The target is a PilZ domain-containing protein from Rhizobiaceae.

Target sequence: MSMVMHLAEAKPGKLTTSYKHYYIERPCRILVVGQHLKTKTKYQCLLRHISIGGAMVDFNAHILLPAHFFLQIDGFQEEIGCSQVHRHNSELGVRFNMQLAPEFLSRLIRMNFTSGLI

Starting minibinder sequence: MSIEEVDKDFKKLQDKVKKKIKKAKTPEEVAKLLKEARKKMAEAAKDYKDKEEVSDLMDFYIYVLLMMLPPKDKKKAEKLLDQ

Computed backbone of the complex, before any changes:
Amino acid sequence: MSMVMHLAEAKPGKLTTSYKHYYIERPCRILVVGQHLKTKTKYQCLLRHISIGGAMVDFNAHILLPAHFFLQIDGFQEEIGCSQVHRHNSELGVRFNMQLAPEFLSRLIRMNFTSGLI
Amino acid sequence: MSIEEVDKDFKKLQDKVKKKIKKAKTPEEVAKLLKEARKKMAEAAKDYKDKEEVSDLMDFYIYVLLMMLPPKDKKKAEKLLDQ
């Protein structure tokens, strides 16, 4: 069985304002930027699912994070501005400051299909 | 004044600048807009005591705006911001 089950489209139930979610398990980094844009503190995390407007990642429950940081998904140079919206155990939910470019999300989905070939 | 109030003000300023950046044609125009945004953000937060916290929050919003640019233009605009 490939990764195909994890790429299934997530559908909102009664939440008409919810975005379509893609279940993609991929290494990523949290970047905390400071010192007048001169420093980036990096933390490892694992993407669990993503939409055009937000994501859920697994992250070390013992590390404190600021309200805002960036997410960088392995294989992509884009650094995505995030606001922390909830945290429960290792589960970290983020909202993107700007919606993803549809082209970026398409590339991410396509890369994971290619990686998951039979 | 709380950091939450500063954050809301910075978000509003970012939204205004985002509209101007969409119309900008060069990285030089974007750098100028970002310099103006920094000044406005600093003025909006002038009464907040923790200046480093303000600077870090400002860095977040400014860096998000830089990410609107293709990598080559981002690097140039970022360099011009330091001038």

Every structure and outcome here is a computed prediction, and none has been confirmed by experiment.

Applied to the starting binder in the first round, K18L, F60W, Y63F and L65V strongly disfavor predicted binding. The variant has no reliable pose, so we can only reason from the old contacts. Binder F60 lies against target H68, F70, G81, C82 and N97, where tryptophan may be too bulky. Binder Y63 hydrogen-bonds to target K40 and E79, which phenylalanine cannot do, while K18 rests on target M98 and L65 grazes it. The starting design remains the current lead.

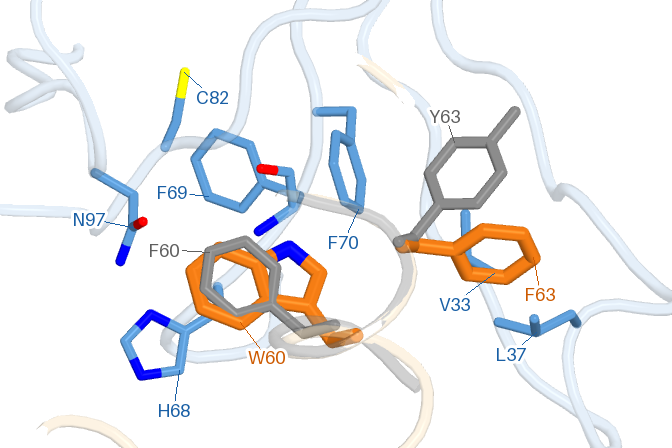
F60W and Y63F overlaid on the earlier pose near target L37, H68 and F70, with old side chains gray, new ones orange and target residues blue. In every panel, a dashed line is a polar contact in that particular model; the description keeps to bonds found in a majority of the models.

Round two tests V64N with L66Q, and predicted binding is weaker than that of the current lead. Binder V64 sits against target F70, N97 and M98. Asparagine keeps N97 and hydrogen-bonds to the target G81 backbone, but gives up the hydrophobic partners, and Q66 loses a light touch on target L37. Binder D59 trades a hydrogen bond to target L37 for one to H36, and Y63 loses its bond to target K40. Lost nonpolar contact may be the cost, though either substitution could be responsible.

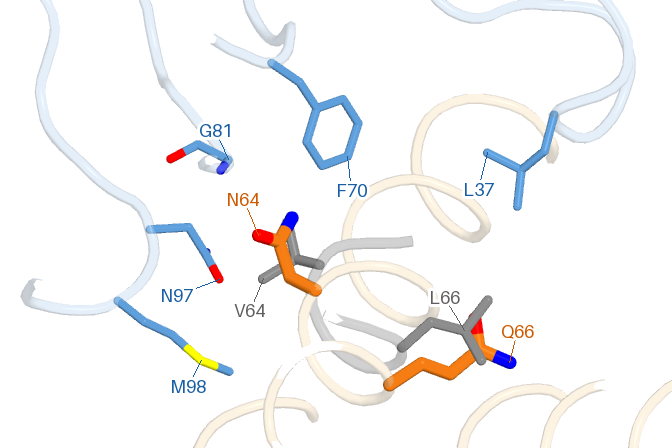
V64N and L66Q beside target L37, F70, G81, N97 and M98.

In round three, D7N, E52Y, D59S and I62Q are expected to make the binder stick much less tightly. No dependable complex emerges. In the lead, D59 hydrogen-bonds to the backbone of the target loop at H36 and L37, a job that suits a carboxylate and for which serine may be too short. Binder D7 bonds to target H68, so that link is also at risk, whereas E52 and I62 only brush the target.

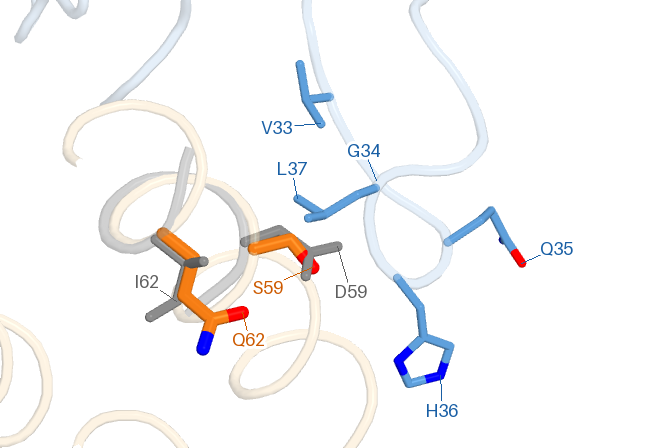
D59S and I62Q overlaid on the earlier pose beside target V33 through L37.

Applied to the current lead in round four, D56L, V64I, L66Q and K74I weigh heavily against modelled binding. The variant cannot be placed with confidence, and the old contacts explain little. Of these binder residues only V64 is well seated, on target F70, N97 and M98, and isoleucine adds just one carbon.

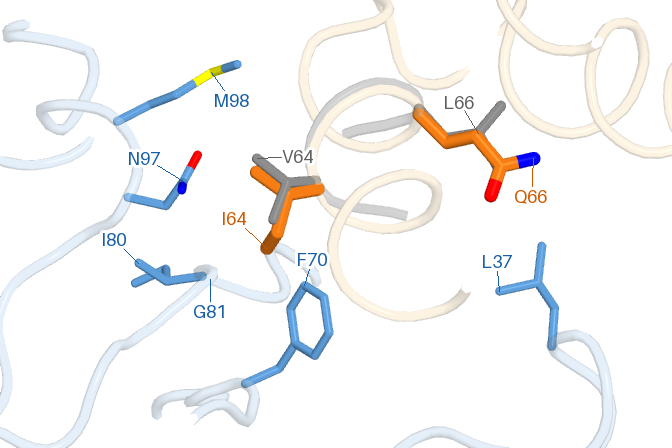
V64I and L66Q overlaid on the earlier pose near target L37, F70, N97 and M98.

Round five assesses D7Q with L65I, and computed binding is far weaker than the lead's, again without a trustworthy pose. Glutamine is longer than aspartate and uncharged, so it may spoil the hydrogen bond from binder D7 to target H68. Binder L65 only skims target M98, although a beta-branched replacement could unsettle its own helix.

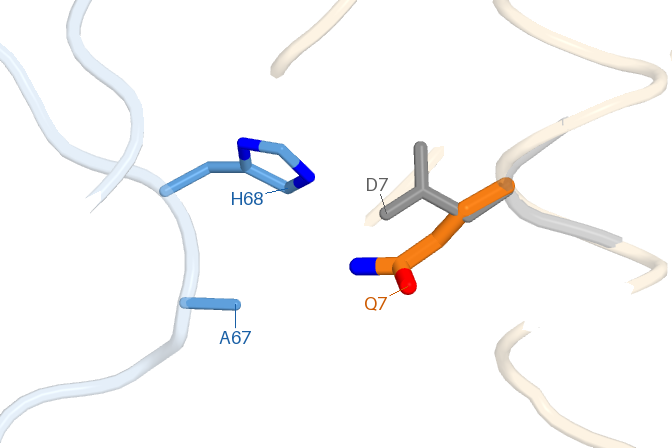
D7Q overlaid on the earlier pose next to target A67 and H68.

Q14H and D59Y, in round six, are predicted to loosen the binder's hold greatly. Binder H14 keeps the hydrogen bond to target N97, which points suspicion at position 59. There tyrosine leans on target V33 and Q35 and gives up the aspartate's bonds to the H36 and L37 backbone. Binder S55 also loses its bond to target H36, and Y63 and V64 lose packing against target E79 and M98, respectively. A ring seems a poor replacement for a compact acceptor at this loop.

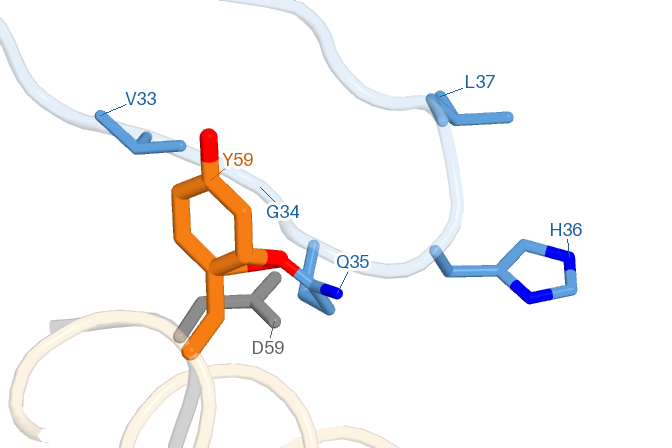
D59Y beside target V33, Q35, H36 and L37.

In round seven, D56Q and F60N sharply disfavor predicted binding and leave the pose uncertain. Binder D56 makes only glancing contact with target V33 through Q35, whereas F60 covers a broad patch of strand surface around target H68 and F70. A small polar amide cannot cover what a phenyl ring does, making F60N the likelier cause.

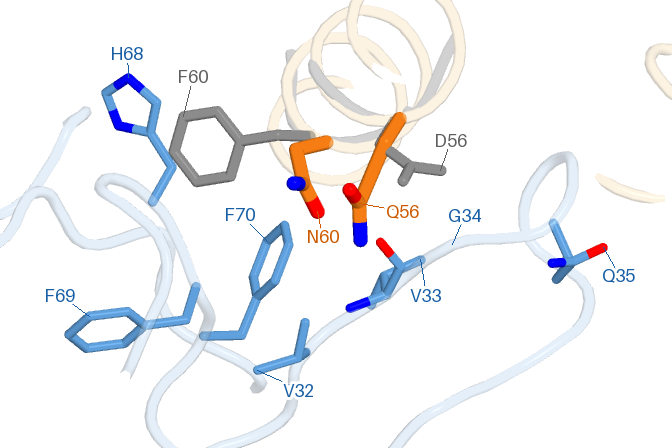
F60N and D56Q overlaid on the earlier pose near target V33, Q35, H68 and F70.

The round eight variant carries D7T, L57T, F60L and M67Y, and its modelled binding is much weaker than the current lead's. There is no credible new pose to inspect. Binder D7, L57 and F60 all meet target H68 in the lead, so changing them together plausibly strips away that histidine's surroundings. M67Y also puts a rigid ring where a flexible chain lies against target E79.

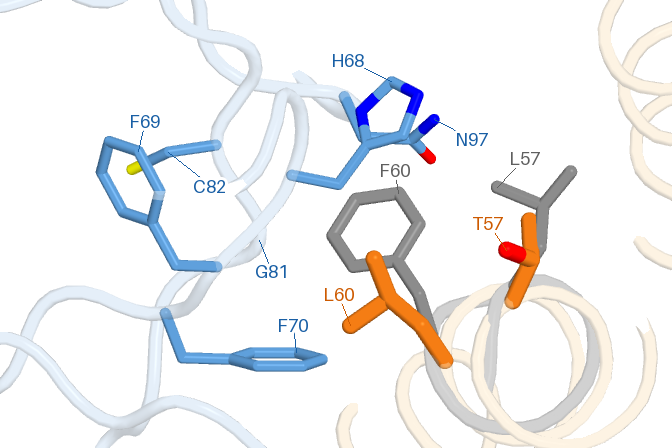
F60L and L57T overlaid on the earlier pose near target H68, F70 and C82.

Round nine brings Q14N, L57S, F60V and V64Q, and the binder is expected to stick far less tightly. Its placement is unresolved, but the substitutions shrink the binder's hydrophobic face at 57 and 60 and make it polar at 64, probably weakening the packing over target H68 and F70. The shorter N14 may also fail to reach target N97.

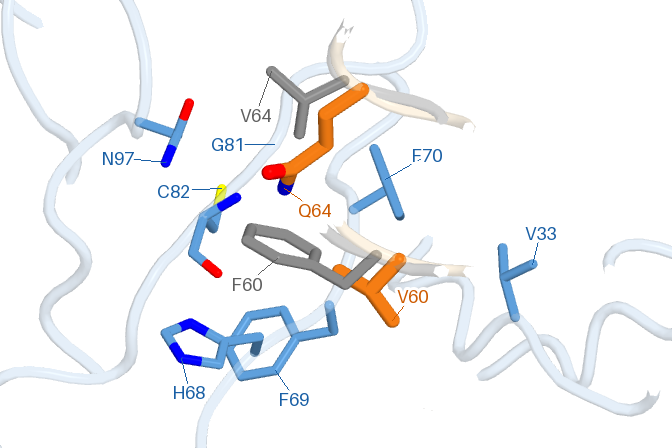
F60V and V64Q overlaid on the earlier pose near target H68, F70, G81 and N97.

Introduced in round ten, K11Y, R38F, I62L and Y63Q strongly disfavor computed binding, and no convincing pose is found. Binder K11, R38 and I62 are marginal to the lead's interface, but Y63 is central, with its ring against target V33, L37 and F70. Glutamine probably serves that hydrophobic patch poorly, though its effect is not isolated.

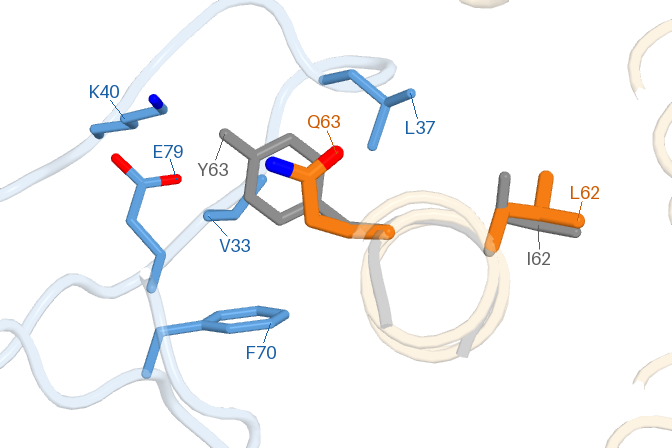
Y63Q and I62L overlaid on the earlier pose near target V33, L37, K40, F70 and E79.

Round eleven examines D7N with R38F, and predicted binding is far weaker than the lead's. Binder F38 gains packing on target H36 and L37, where arginine hardly reaches, while N7 loses the hydrogen bond to target H68. The aspartate may matter more than its small footprint suggests, or the new ring may sit awkwardly against the loop. Either way, an added contact does not guarantee a better design.

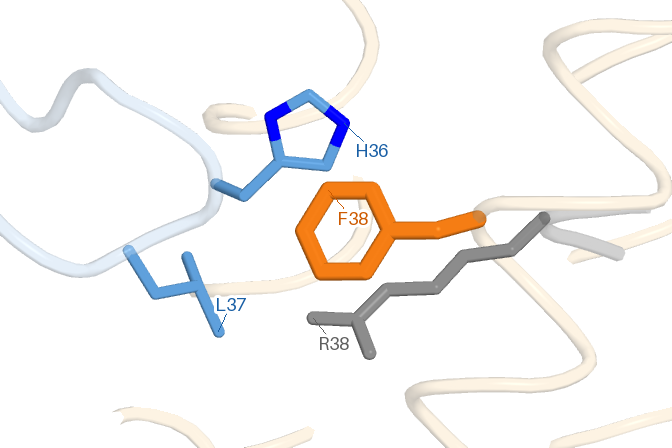
R38F beside target H36 and L37.

In round twelve, Y63L, V64N, D73N and E78M are predicted to make the binder stick more tightly. Binder L63 keeps the hydrophobic contacts with target V33, L37 and F70 while giving up the tyrosine's hydrogen bonds to K40 and E79. Binder N64 lies against target F70 and N97 but leaves M98. Binder N73 makes no lasting contact, M78 grazes target L37 as the glutamate does, and S55 loses its bond to target H36.

These contacts do not readily explain the gain. They do suggest that the tyrosine hydroxyl is dispensable, and V64N, part of a loss in round two, is evidently acceptable in different company. All four substitutions carry forward into the new lead.

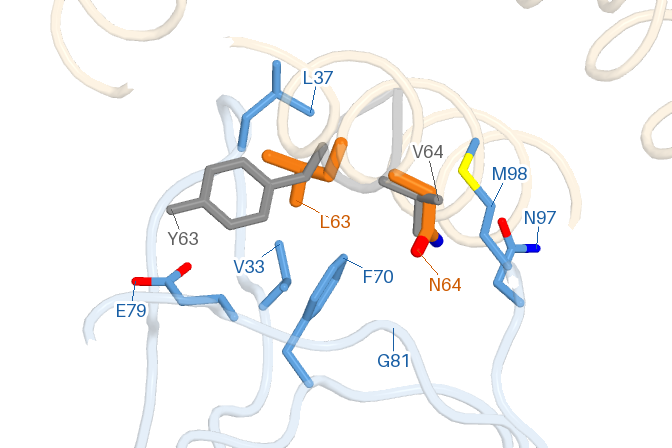
Y63L and V64N among target V33, L37, F70, E79 and N97.

Applied to this lead in round thirteen, M67N and A77V favor predicted binding. Binder M67 rests against target F70 and E79, whereas asparagine hydrogen-bonds to the E79 backbone. Binder K74 now forms a salt bridge with that same glutamate, and F60 extends its packing to target F69. Position 77 has no persistent target contact before or after, so the polar links to E79 are the more natural explanation, although V77 could help indirectly. Both substitutions join the current lead.

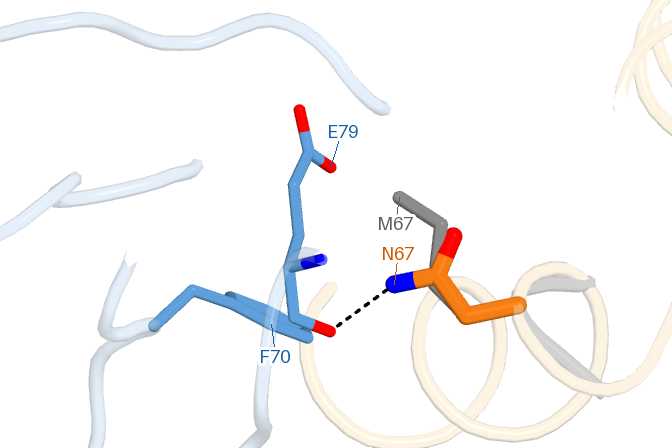
M67N near target F70 and E79, with the old binder overlaid on the new pose.

Round fourteen tests Q14N with M68F, and modelled binding is weaker than the current lead's. Shorter by one methylene, binder N14 loses the hydrogen bond to target N97, while F68 simply takes over the methionine's contact with target M98. Binder L57 also comes away from target H68. New hydrogen bonds from binder D56 to the target Q35 backbone and from binder Y61 to target H68 apparently do not compensate.

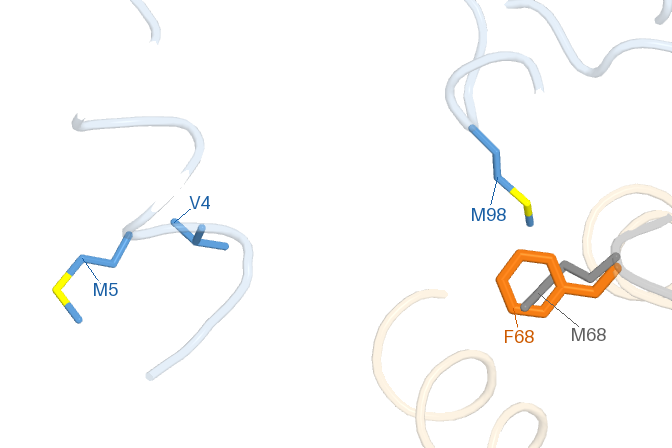
M68F beside target V4, M5 and M98.

L63I, L65Y, L66Q and K74R, in round fifteen, are expected to make the binder hold on far less tightly. Binder I63 keeps the leucine's partners, Y65 still only skims target M98, and D56 gains a bond to the target Q35 backbone. The visible losses are at Q66, which leaves target L37, and R74, which fails to keep the salt bridge to target E79 despite its positive charge. That bridge may account for part of the drop, but L66Q has also accompanied a loss each time it has appeared.

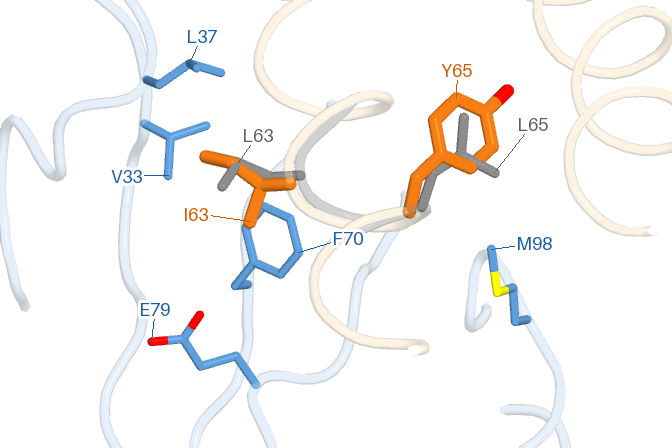
L63I and L65Y near target V33, L37, F70 and M98.

In round sixteen, K16E and L63Y are predicted to be roughly neutral for binding. Binder position 16 stays out of the interface. The restored Y63 covers target V33, L37 and F70 as leucine does, and adds packing and a hydrogen bond to E79. Binder D56 and N64 gain bonds to target Q35 and N97, respectively, and M68 reaches target V4, all without clear benefit. This suggests that Y63L alone does not explain round twelve. The current lead keeps K16 and L63.

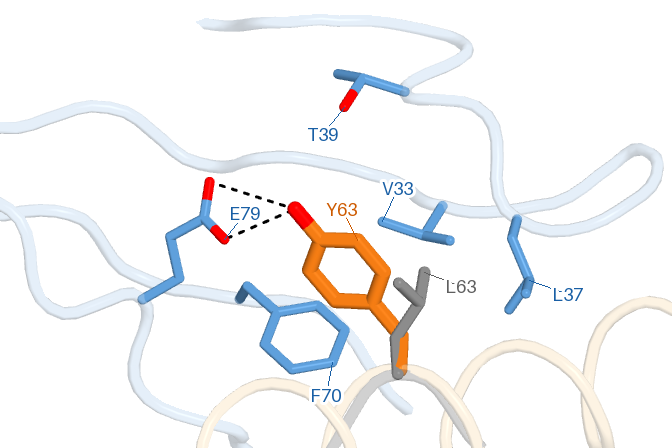
L63Y among target V33, L37, T39, F70 and E79.

The round seventeen variant carries D56Q, D59Q, Y61L and L69Y, and its computed binding is far weaker than the lead's. In the current lead D56 forms a salt bridge with target K40, which neutral glutamine cannot keep. Binder Q59 still hydrogen-bonds to the target backbone at G34, H36 and L37, so holding that loop is not sufficient. Binder L61 loses a faint contact with target H68, D7 loses both its bond and its packing there, and position 69 stays clear of the target. The lost charges and the loosening around H68 are both plausible causes.

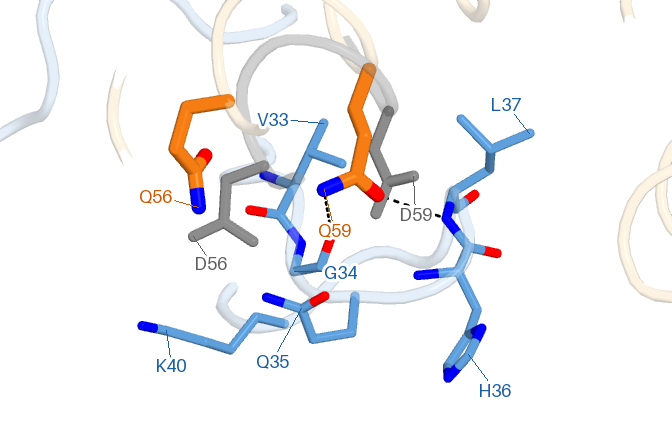
D59Q and D56Q beside target V33 through L37 and K40.

The best design overall is the one from round thirteen, carrying Y63L, V64N, M67N, D73N, A77V and E78M. Its predicted binding is far better than that of the start, and its interface is modelled with confidence.

Final sequence: MSIEEVDKDFKKLQDKVKKKIKKAKTPEEVAKLLKEARKKMAEAAKDYKDKEEVSDLMDFYILNLLNMLPPKNKKKVMKLLDQ

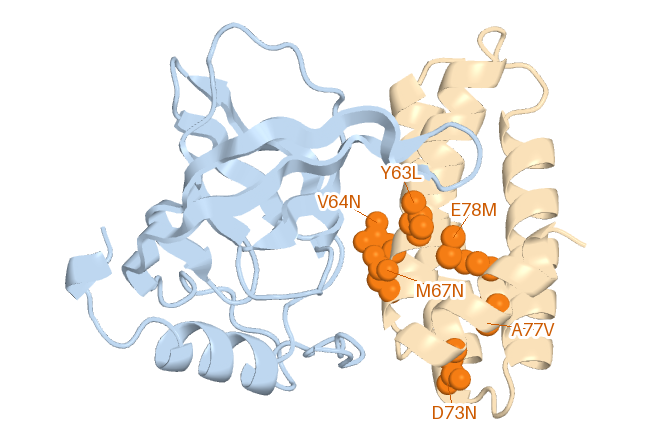
The whole final complex, with the target pale blue, the binder pale orange and side chains that differ from the start as orange spheres.

Against this target, the predictions favor a hydrophobic center on the binder's third helix. That means phenylalanine at 60 over target H68, F69, F70, G81 and C82, and leucine or tyrosine at 63 against target V33, L37 and F70. Around these, binder L57 covers target H68, I62 and M78 meet target L37, and M68 and K18 meet target M98. Asparagine is accommodated at 64, beside target F70 and N97.

At the rim, they favor polar side chains of particular length and charge: aspartate at 59 for the target H36 and L37 backbone, aspartate at 7 for target H68, aspartate at 56 for target K40, and glutamine at 14 for target N97. Target E79 is well served by binder N67 at its backbone and K74 at its carboxylate.

The predictions argue against replacing binder F60, D7 or D59, putting glutamine at 63 or 66, or making 57 small and polar. Even conservative swaps such as D7N, Q14N and K74R can come with the loss of a polar contact. Since every round changes several residues together, these preferences are inferences from recurring patterns and modelled contacts.